Client: My target is a hemerythrin-like domain-containing protein from Gammaproteobacteria, possibly just one domain of it.

Target: MIPLDTLKQQHQEIDELINVLSLLIPDEKARKSHIVEGLLKDLAKKVGDHLALEDDTLYKELLVHPDPELQRTARNFLSGSHELRRLFTDYVQHACKPNSKSKECEAFVKESQDLFEMLEKRIKFEESKFYPLAEKA

Starting minibinder: MDRRREILAEIEGIQKLIKGLEEMEEKNPSEAVRRALRELREDLVEAVYELNGGDGSVEFLFFLF

The two are predicted to dock like this:
Amino acid sequence: MIPLDTLKQQHQEIDELINVLSLLIPDEKARKSHIVEGLLKDLAKKVGDHLALEDDTLYKELLVHPDPELQRTARNFLSGSHELRRLFTDYVQHACKPNSKSKECEAFVKESQDLFEMLEKRIKFEESKFYPLAEKA
Amino acid sequence: MDRRREILAEIEGIQKLIKGLEEMEEKNPSEAVRRALRELREDLVEAVYELNGGDGSVEFLFFLF
Repeated sequence: MIPLDTLKQQHQEIDELINVLSLLIPDEKARKSHIVEGLLKDLAKKVGDHLALEDDTLYKELLVHPDPELQRTARNFLSGSHELRRLFTDYVQHACKPNSKSKECEAFVKESQDLFEMLEKRIKFEESKFYPLAEKA
Repeated sequence: MDRRREILAEIEGIQKLIKGLEEMEEKNPSEAVRRALRELREDLVEAVYELNGGDGSVEFLFFLF
């Protein structure tokens, strides 16, 4: 059984963190703060746990599903999952720090916006398209 | 005086963020918002305390209300 309710709850928690971070990161002092540092750590953990749960439950079943459309969709999402992990790892390594120069922290704002948009698009697609397909399987 | 202006600008910035988070909590309550509010409110108190030269007098308390 694929734990779709749990996966959707994780999406909601990720969305909540993204919304708070999207408000704070544009502010120069807040983006360097312990508040943002802690929220980013929480986001990284929640995204990692979410992707691991999808790997352990969702993709294992769908990659061998007799419907070739579901198999192809699962392969595409698994490939995207690997790329998202890499992007998130790089993002956390380059996060703005209290002693970072202002120009480096401005790049962090753009990087954050791009990553959060990607996460939101993936979440939206998973809930509107991918999870319904998996549920019918 | 430059230091005082910096602290006042910090207070104004914190107040804007608190207002934005309070609006966010009103629409969709969440633990992430409540945690950020708690920490920002603590930062606000500390900034006002520093503005008053580290004095926790009655004047400091009125600044928070």

What is the site like?

Consultant: It is mostly helical. The target offers hydrophobic Leu17, Val20, Leu23, Leu24, Ile35 and Leu39, alongside charged Glu16, Asp27, Lys29 and Asp42. All structures and effects here come from a prediction model, so real binding may differ.

Client: The first step changes the binder by p.Leu17Met/p.Leu21Ile/p.Ala32Lys. Its Leu17 touches target Leu24 and Asp27, its Leu21 target Val20 and Leu23, and its Ala32 target Glu16 and Leu17.

Consultant: Predicted affinity is far lower. No reliable pose emerges, and with three contacts altered, none can be singled out.

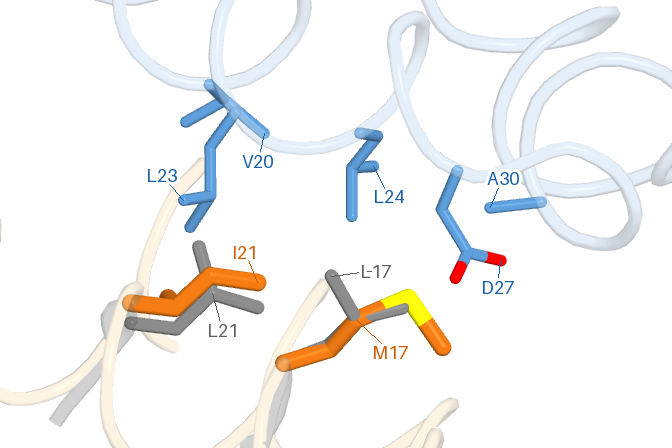
p.Leu17Met/p.Leu21Ile overlaid on the earlier pose near target Val20, Leu23 and Leu24, with old side chains gray, new ones orange and target residues blue. Here and below, any dashes link polar atoms that lie close in one sampled model; the text counts only contacts that most of the models share.

Client: And p.Glu6Met/p.Leu40Val? Binder Glu6 grazes target Lys29, while Leu40, in the second helix, rests on target Ile35.

Consultant: A large predicted loss, with the binder's placement uncertain. Valine is shorter and less helix-friendly, which may matter here.

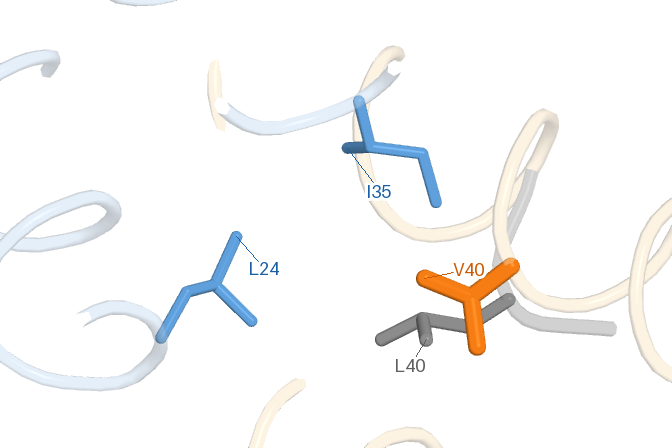
p.Leu40Val beside target Leu24 and Ile35.

Client: What about p.Asp2Ser/p.Ile14Phe/p.Ala32Pro? Only Ala32 has steady contacts, with target Glu16 and Leu17.

Consultant: This is expected to enhance affinity and becomes the baseline. Binder Pro32 keeps target Leu17, while Ser2 and Phe14 make no steady contact. Proline may steady the start of the second helix, though its contribution isn't isolated.

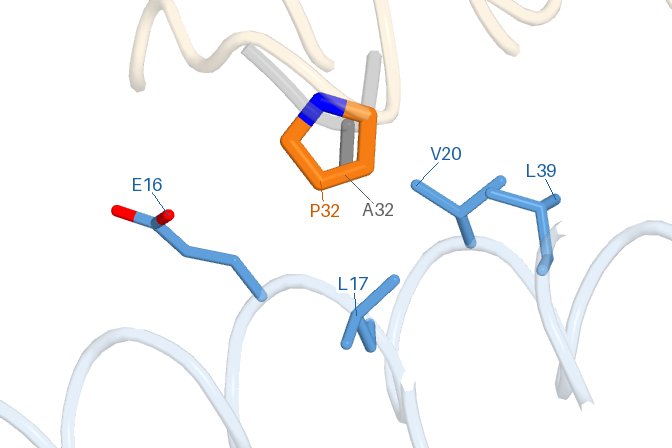
p.Ala32Pro near target Glu16, Leu17 and Val20.

Client: Next is p.Leu21Phe/p.Pro32Val, at residues now touching target Leu23 and Leu17, respectively.

Consultant: Predicted affinity decreases. Both new side chains reach more of the target, but binder Met24, Ser30 and Val33 each lose a contact. Added bulk may displace its neighbors.

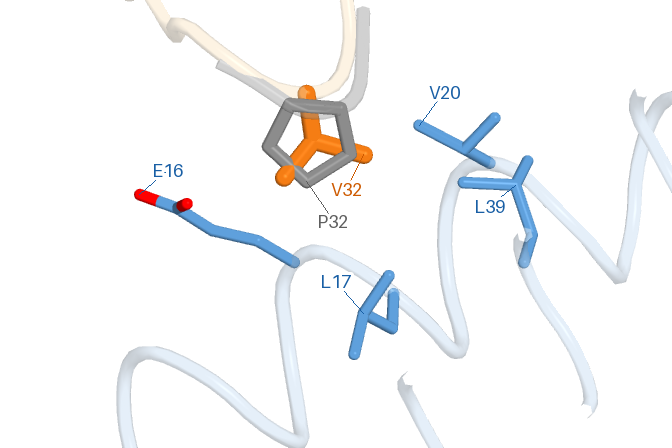
p.Pro32Val near target Glu16, Leu17 and Val20.

Client: How does p.Glu10Gln/p.Glu39Leu fare? Binder Glu10 forms a salt bridge with target Lys29, and Glu39 lies against target Ile35.

Consultant: Predicted affinity is essentially unchanged, so the baseline stays. Both residues keep their partners, but the salt bridge goes, perhaps offsetting a better hydrophobic match with Ile35.

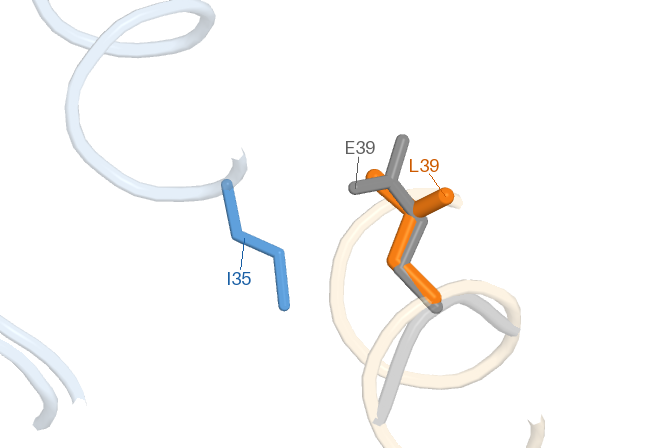
p.Glu39Leu beside target Ile35.

Client: Now p.Met24Leu/p.Glu39Leu. Binder Met24 spans target Asn19, Val20 and Leu23, and Glu39 again meets target Ile35.

Consultant: A predicted gain, and both substitutions enter the baseline. Binder Leu24 keeps target Asn19 and Val20, and binder Leu39 covers target Ile35. The less flexible leucine may help at 24, or the one at 39 may pay off with the Lys29 bridge intact.

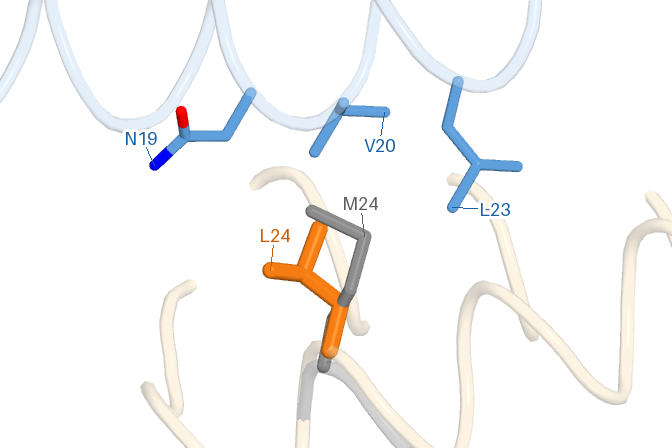
p.Met24Leu near target Asn19, Val20 and Leu23.

Client: What of p.Leu17Tyr/p.Leu24Val? The first leucine contacts target Leu24 and Asp27, the second target Asn19 and Val20.

Consultant: Predicted affinity drops sharply, and the model cannot place the binder confidently. Tyrosine could crowd the surface, or valine could fall short of it.

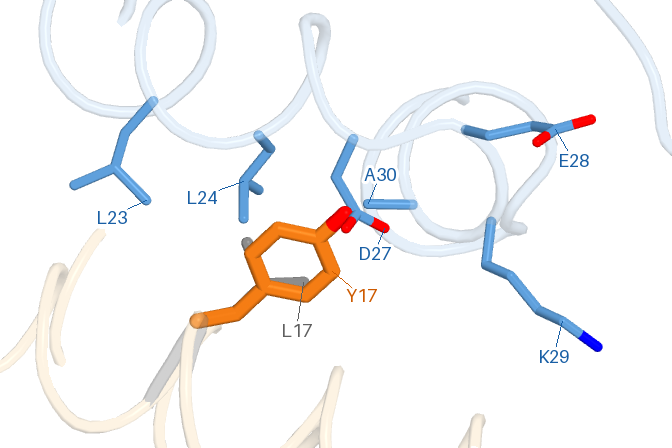
p.Leu17Tyr overlaid on the earlier pose near target Leu23, Leu24 and Asp27.

Client: And p.Leu21His/p.Leu40Ile/p.Asp43Ile? Binder Leu21 meets target Leu23, Leu40 meets target Ile35, and Asp43 brushes that same isoleucine.

Consultant: These are expected to reduce affinity greatly, leaving no dependable pose. Polar histidine may suit the hydrophobic patch poorly, and isoleucine branches close to the backbone, so it fits differently from leucine.

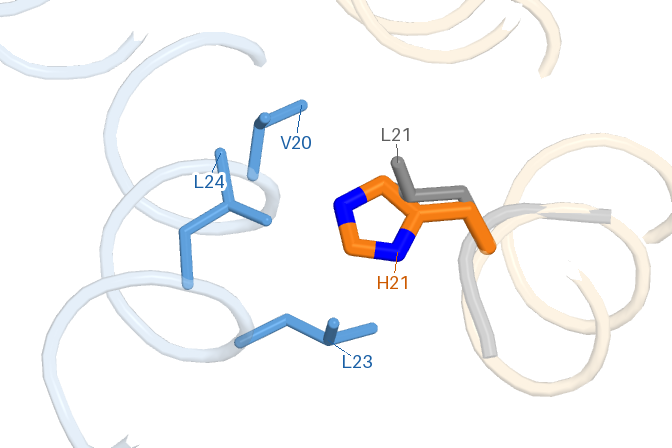
p.Leu21His overlaid on the earlier pose near target Val20, Leu23 and Leu24.

Client: Then comes p.Leu17Ala/p.Leu39Tyr, replacing the residue on target Leu24 and Asp27 and one on target Ile35.

Consultant: Predicted affinity holds about level, and the baseline stands. Binder Ala17 only skims the target, while Tyr39 keeps Ile35. Binder Asp43 gains a hydrogen bond to target Ser33, but the Lys29 bridge disappears, among other shifts that may cancel out.

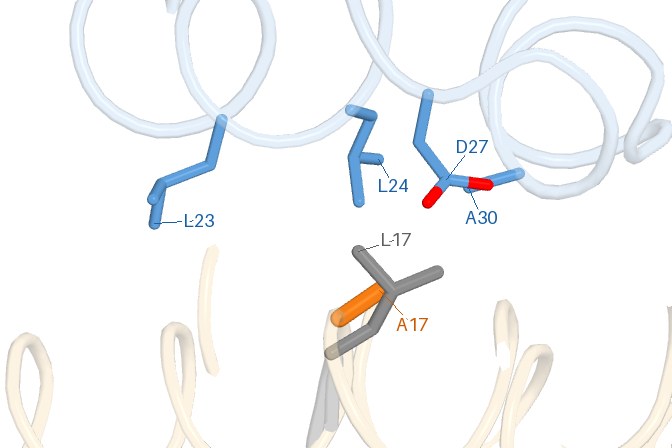
p.Leu17Ala near target Leu24, Asp27 and Ala30.

Client: What about p.Pro32Glu/p.Leu40Phe, whose current partners are target Leu17 and Ile35?

Consultant: The predicted loss is large. Binder Glu32 adds a contact with target Glu16 but sits near target Asp42, probably repelling it. Binder Phe40 reaches target Leu24, which binder Leu17 loses, and the Lys29 bridge breaks, suggesting crowding too.

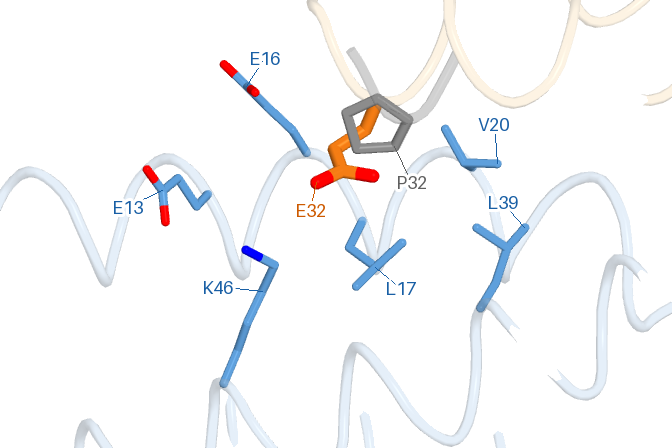
p.Pro32Glu near target Glu16, Leu17 and Leu39.

Client: Consider p.Leu24Ile/p.Pro32Ala. Binder Leu24 lies on target Asn19 and Val20, and Pro32 on target Leu17.

Consultant: Predicted affinity is lower. Binder Ile24 trades both partners for target Leu23, while Ala32 keeps its contact. Isoleucine's shape or the loss of proline's rigidity could be responsible.

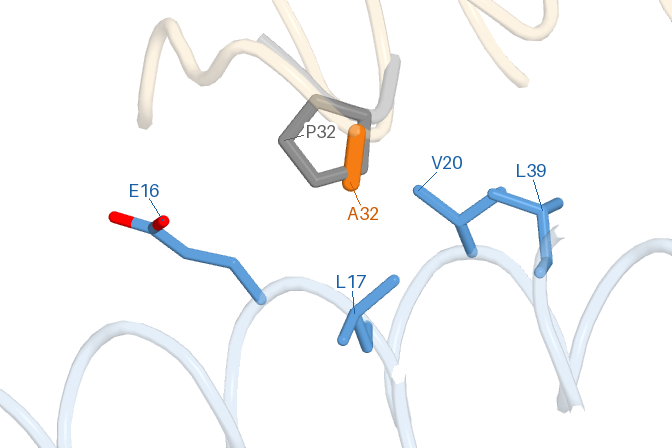
p.Pro32Ala near target Glu16, Leu17 and Val20.

Client: And p.Arg35Asn/p.Asp43Ser? Binder Arg35 pairs with target Asp42, and Asp43 lightly touches target Ile35.

Consultant: Predicted affinity falls steeply, with no trustworthy pose. Short, neutral asparagine cannot form that salt bridge, a plausible cause.

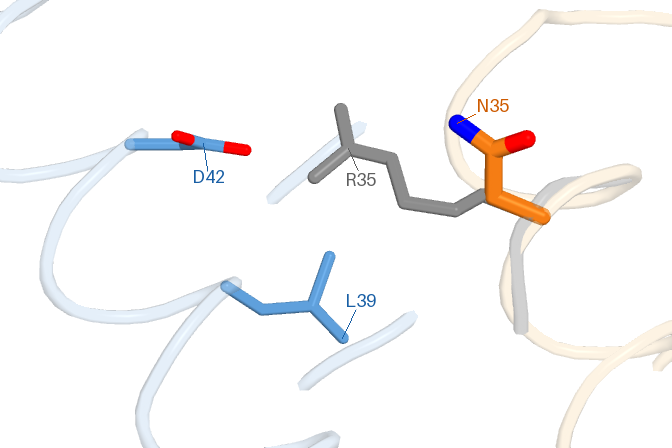
p.Arg35Asn near target Leu39 and Asp42.

Client: Next, p.Ala9Glu/p.Val33Thr. Binder Ala9 has no steady partner, and Val33 sits against target Val20.

Consultant: Predicted affinity increases, so both are kept. Binder Glu9 has no steady contact either, and Thr33 only grazes target Val20, so the contacts don't explain it.

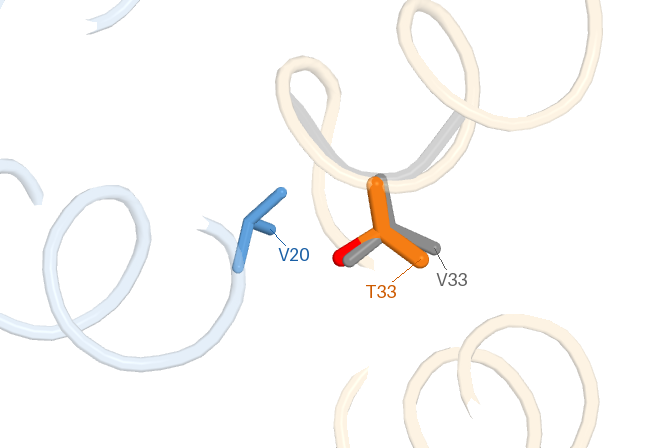
p.Val33Thr beside target Val20.

Client: How about p.Arg35Gln/p.Asp43Glu, again at the bridge to target Asp42 and the faint contact with target Ile35?

Consultant: This is expected to reduce affinity. Binder Gln35 merely brushes target Leu39, and Glu43 has no steady partner. Both neutral replacements for arginine point to its charge mattering, although position 43 changes each time too.

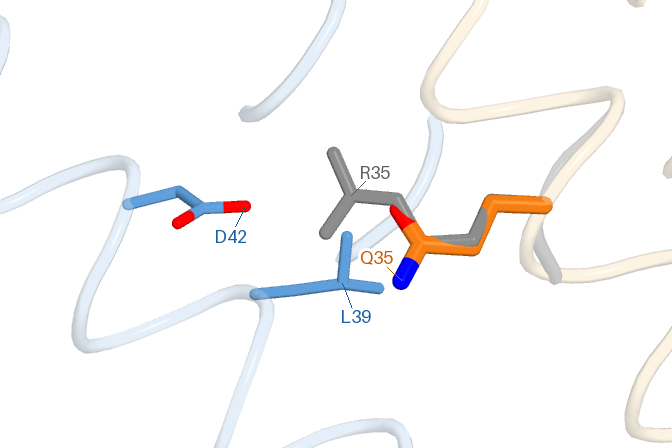
p.Arg35Gln near target Leu39 and Asp42.

Client: What does p.Thr33Phe/p.Leu39Ile do? Binder Thr33 skims target Val20, and binder Leu39 covers target Ile35.

Consultant: It brings a large predicted loss and an unresolved pose. Phenylalanine may be too big at 33. Position 39 accommodates glutamate, leucine and tyrosine, though isoleucine's branching could still hurt.

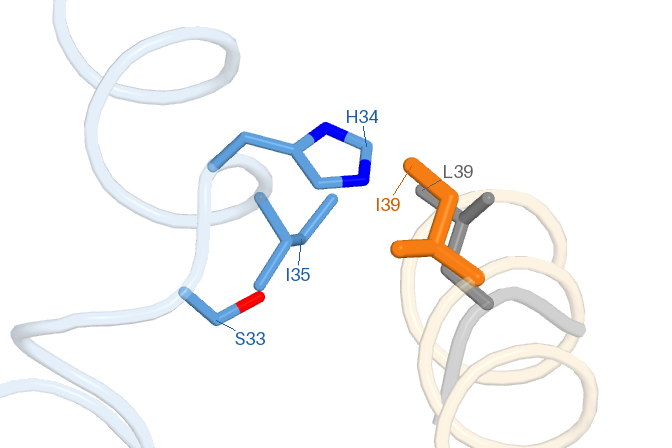
p.Leu39Ile near target Ser33, His34 and Ile35.

Client: And p.Gly13Ala/p.Gly20Pro, in the first helix? Binder Gly13 has no steady contact, and Gly20 just reaches target Leu23.

Consultant: Predicted affinity is higher, making this the baseline. Binder Ala13 meets target Lys29, and Pro20 settles on target Leu23. Binder Glu9 now bridges to Lys29 and Phe14 contacts target Lys29 and Ala30, while binder Glu10 and Leu21 lose packing. The added side chains probably fill gaps, though proline usually strains a helix.

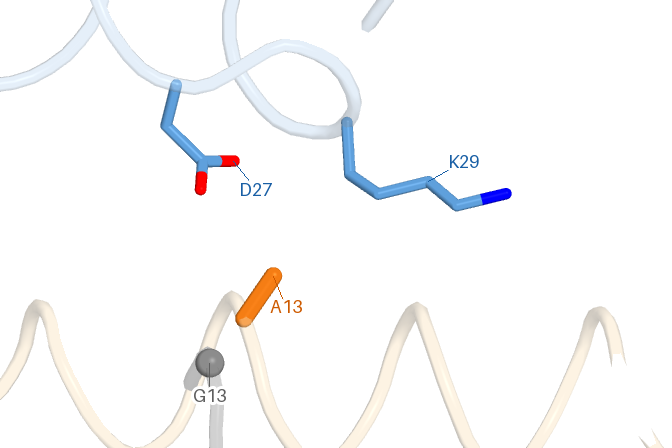
p.Gly13Ala near target Asp27 and Lys29.

Client: What about p.Pro29Asn/p.Ser30Arg in the binder's loop? Pro29 grazes target Glu16, and Ser30 rests against it.

Consultant: Predicted affinity decreases. Binder Arg30 forms a salt bridge with Glu16, while Asn29 makes no steady contact. An exposed bridge may be worth too little to offset a looser loop.

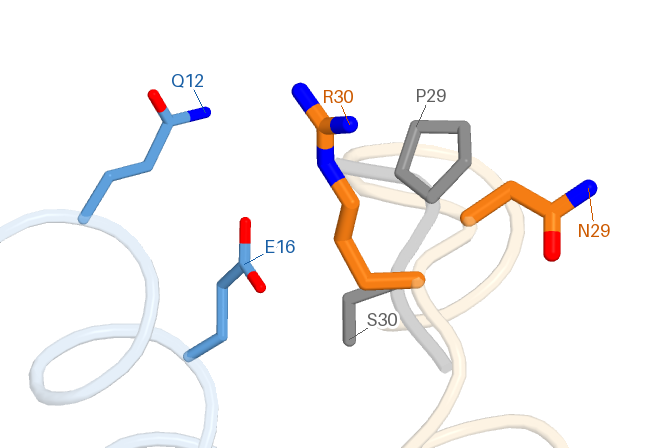
p.Pro29Asn/p.Ser30Arg near target Gln12 and Glu16.

Client: Which design is best overall?

Consultant: The one carrying p.Asp2Ser/p.Ala9Glu/p.Gly13Ala/p.Ile14Phe/p.Gly20Pro/p.Met24Leu/p.Ala32Pro/p.Val33Thr/p.Glu39Leu. Its predicted affinity is far higher than the start's, and its interface is confidently modelled.

Final design: MSRRREILEEIEAFQKLIKPLEELEEKNPSEPTRRALRLLREDLVEAVYELNGGDGSVEFLFFLF

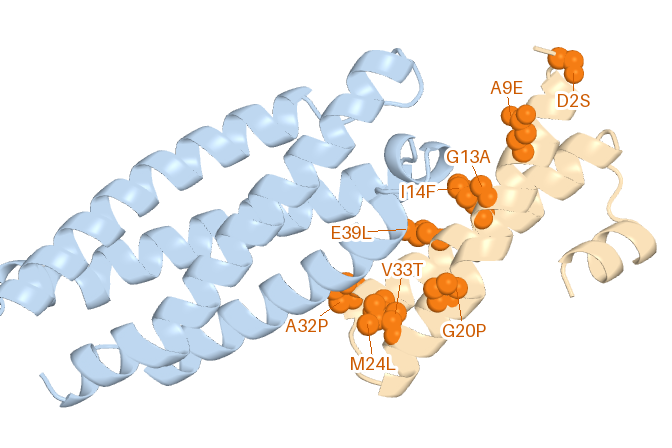
The final complex, with the target pale blue, the binder pale orange and side chains that differ from the start as orange spheres.

Client: So what does this target want from a binder?

Consultant: The predictions favor moderately sized hydrophobic contacts flanked by complementary charges. In the binder's first helix, Pro20 and Leu24 cover target Leu23, the leucine also reaching target Asn19 and Val20. Binder Leu17 meets target Leu24 and Asp27, though alanine is tolerated there alongside Tyr39. Binder Glu9, Ala13 and Phe14 gather around target Lys29.

Further along, they favor binder Ser30 and Pro32 against target Glu16, with the proline also on target Leu17. Leucines at binder 39 and 40 cover target Ile35, binder Arg35 pairs with target Asp42, and binder Asp43 hydrogen-bonds to target His34.

They disfavor variants that lose Arg35, put an acid at 32, add aromatic bulk at 21, 33 or 40, or swap interface leucines for valine or isoleucine. Binder Glu31 also remains near target Asp42, a possible repulsion. Since every step combines substitutions, each single-position preference is an inference.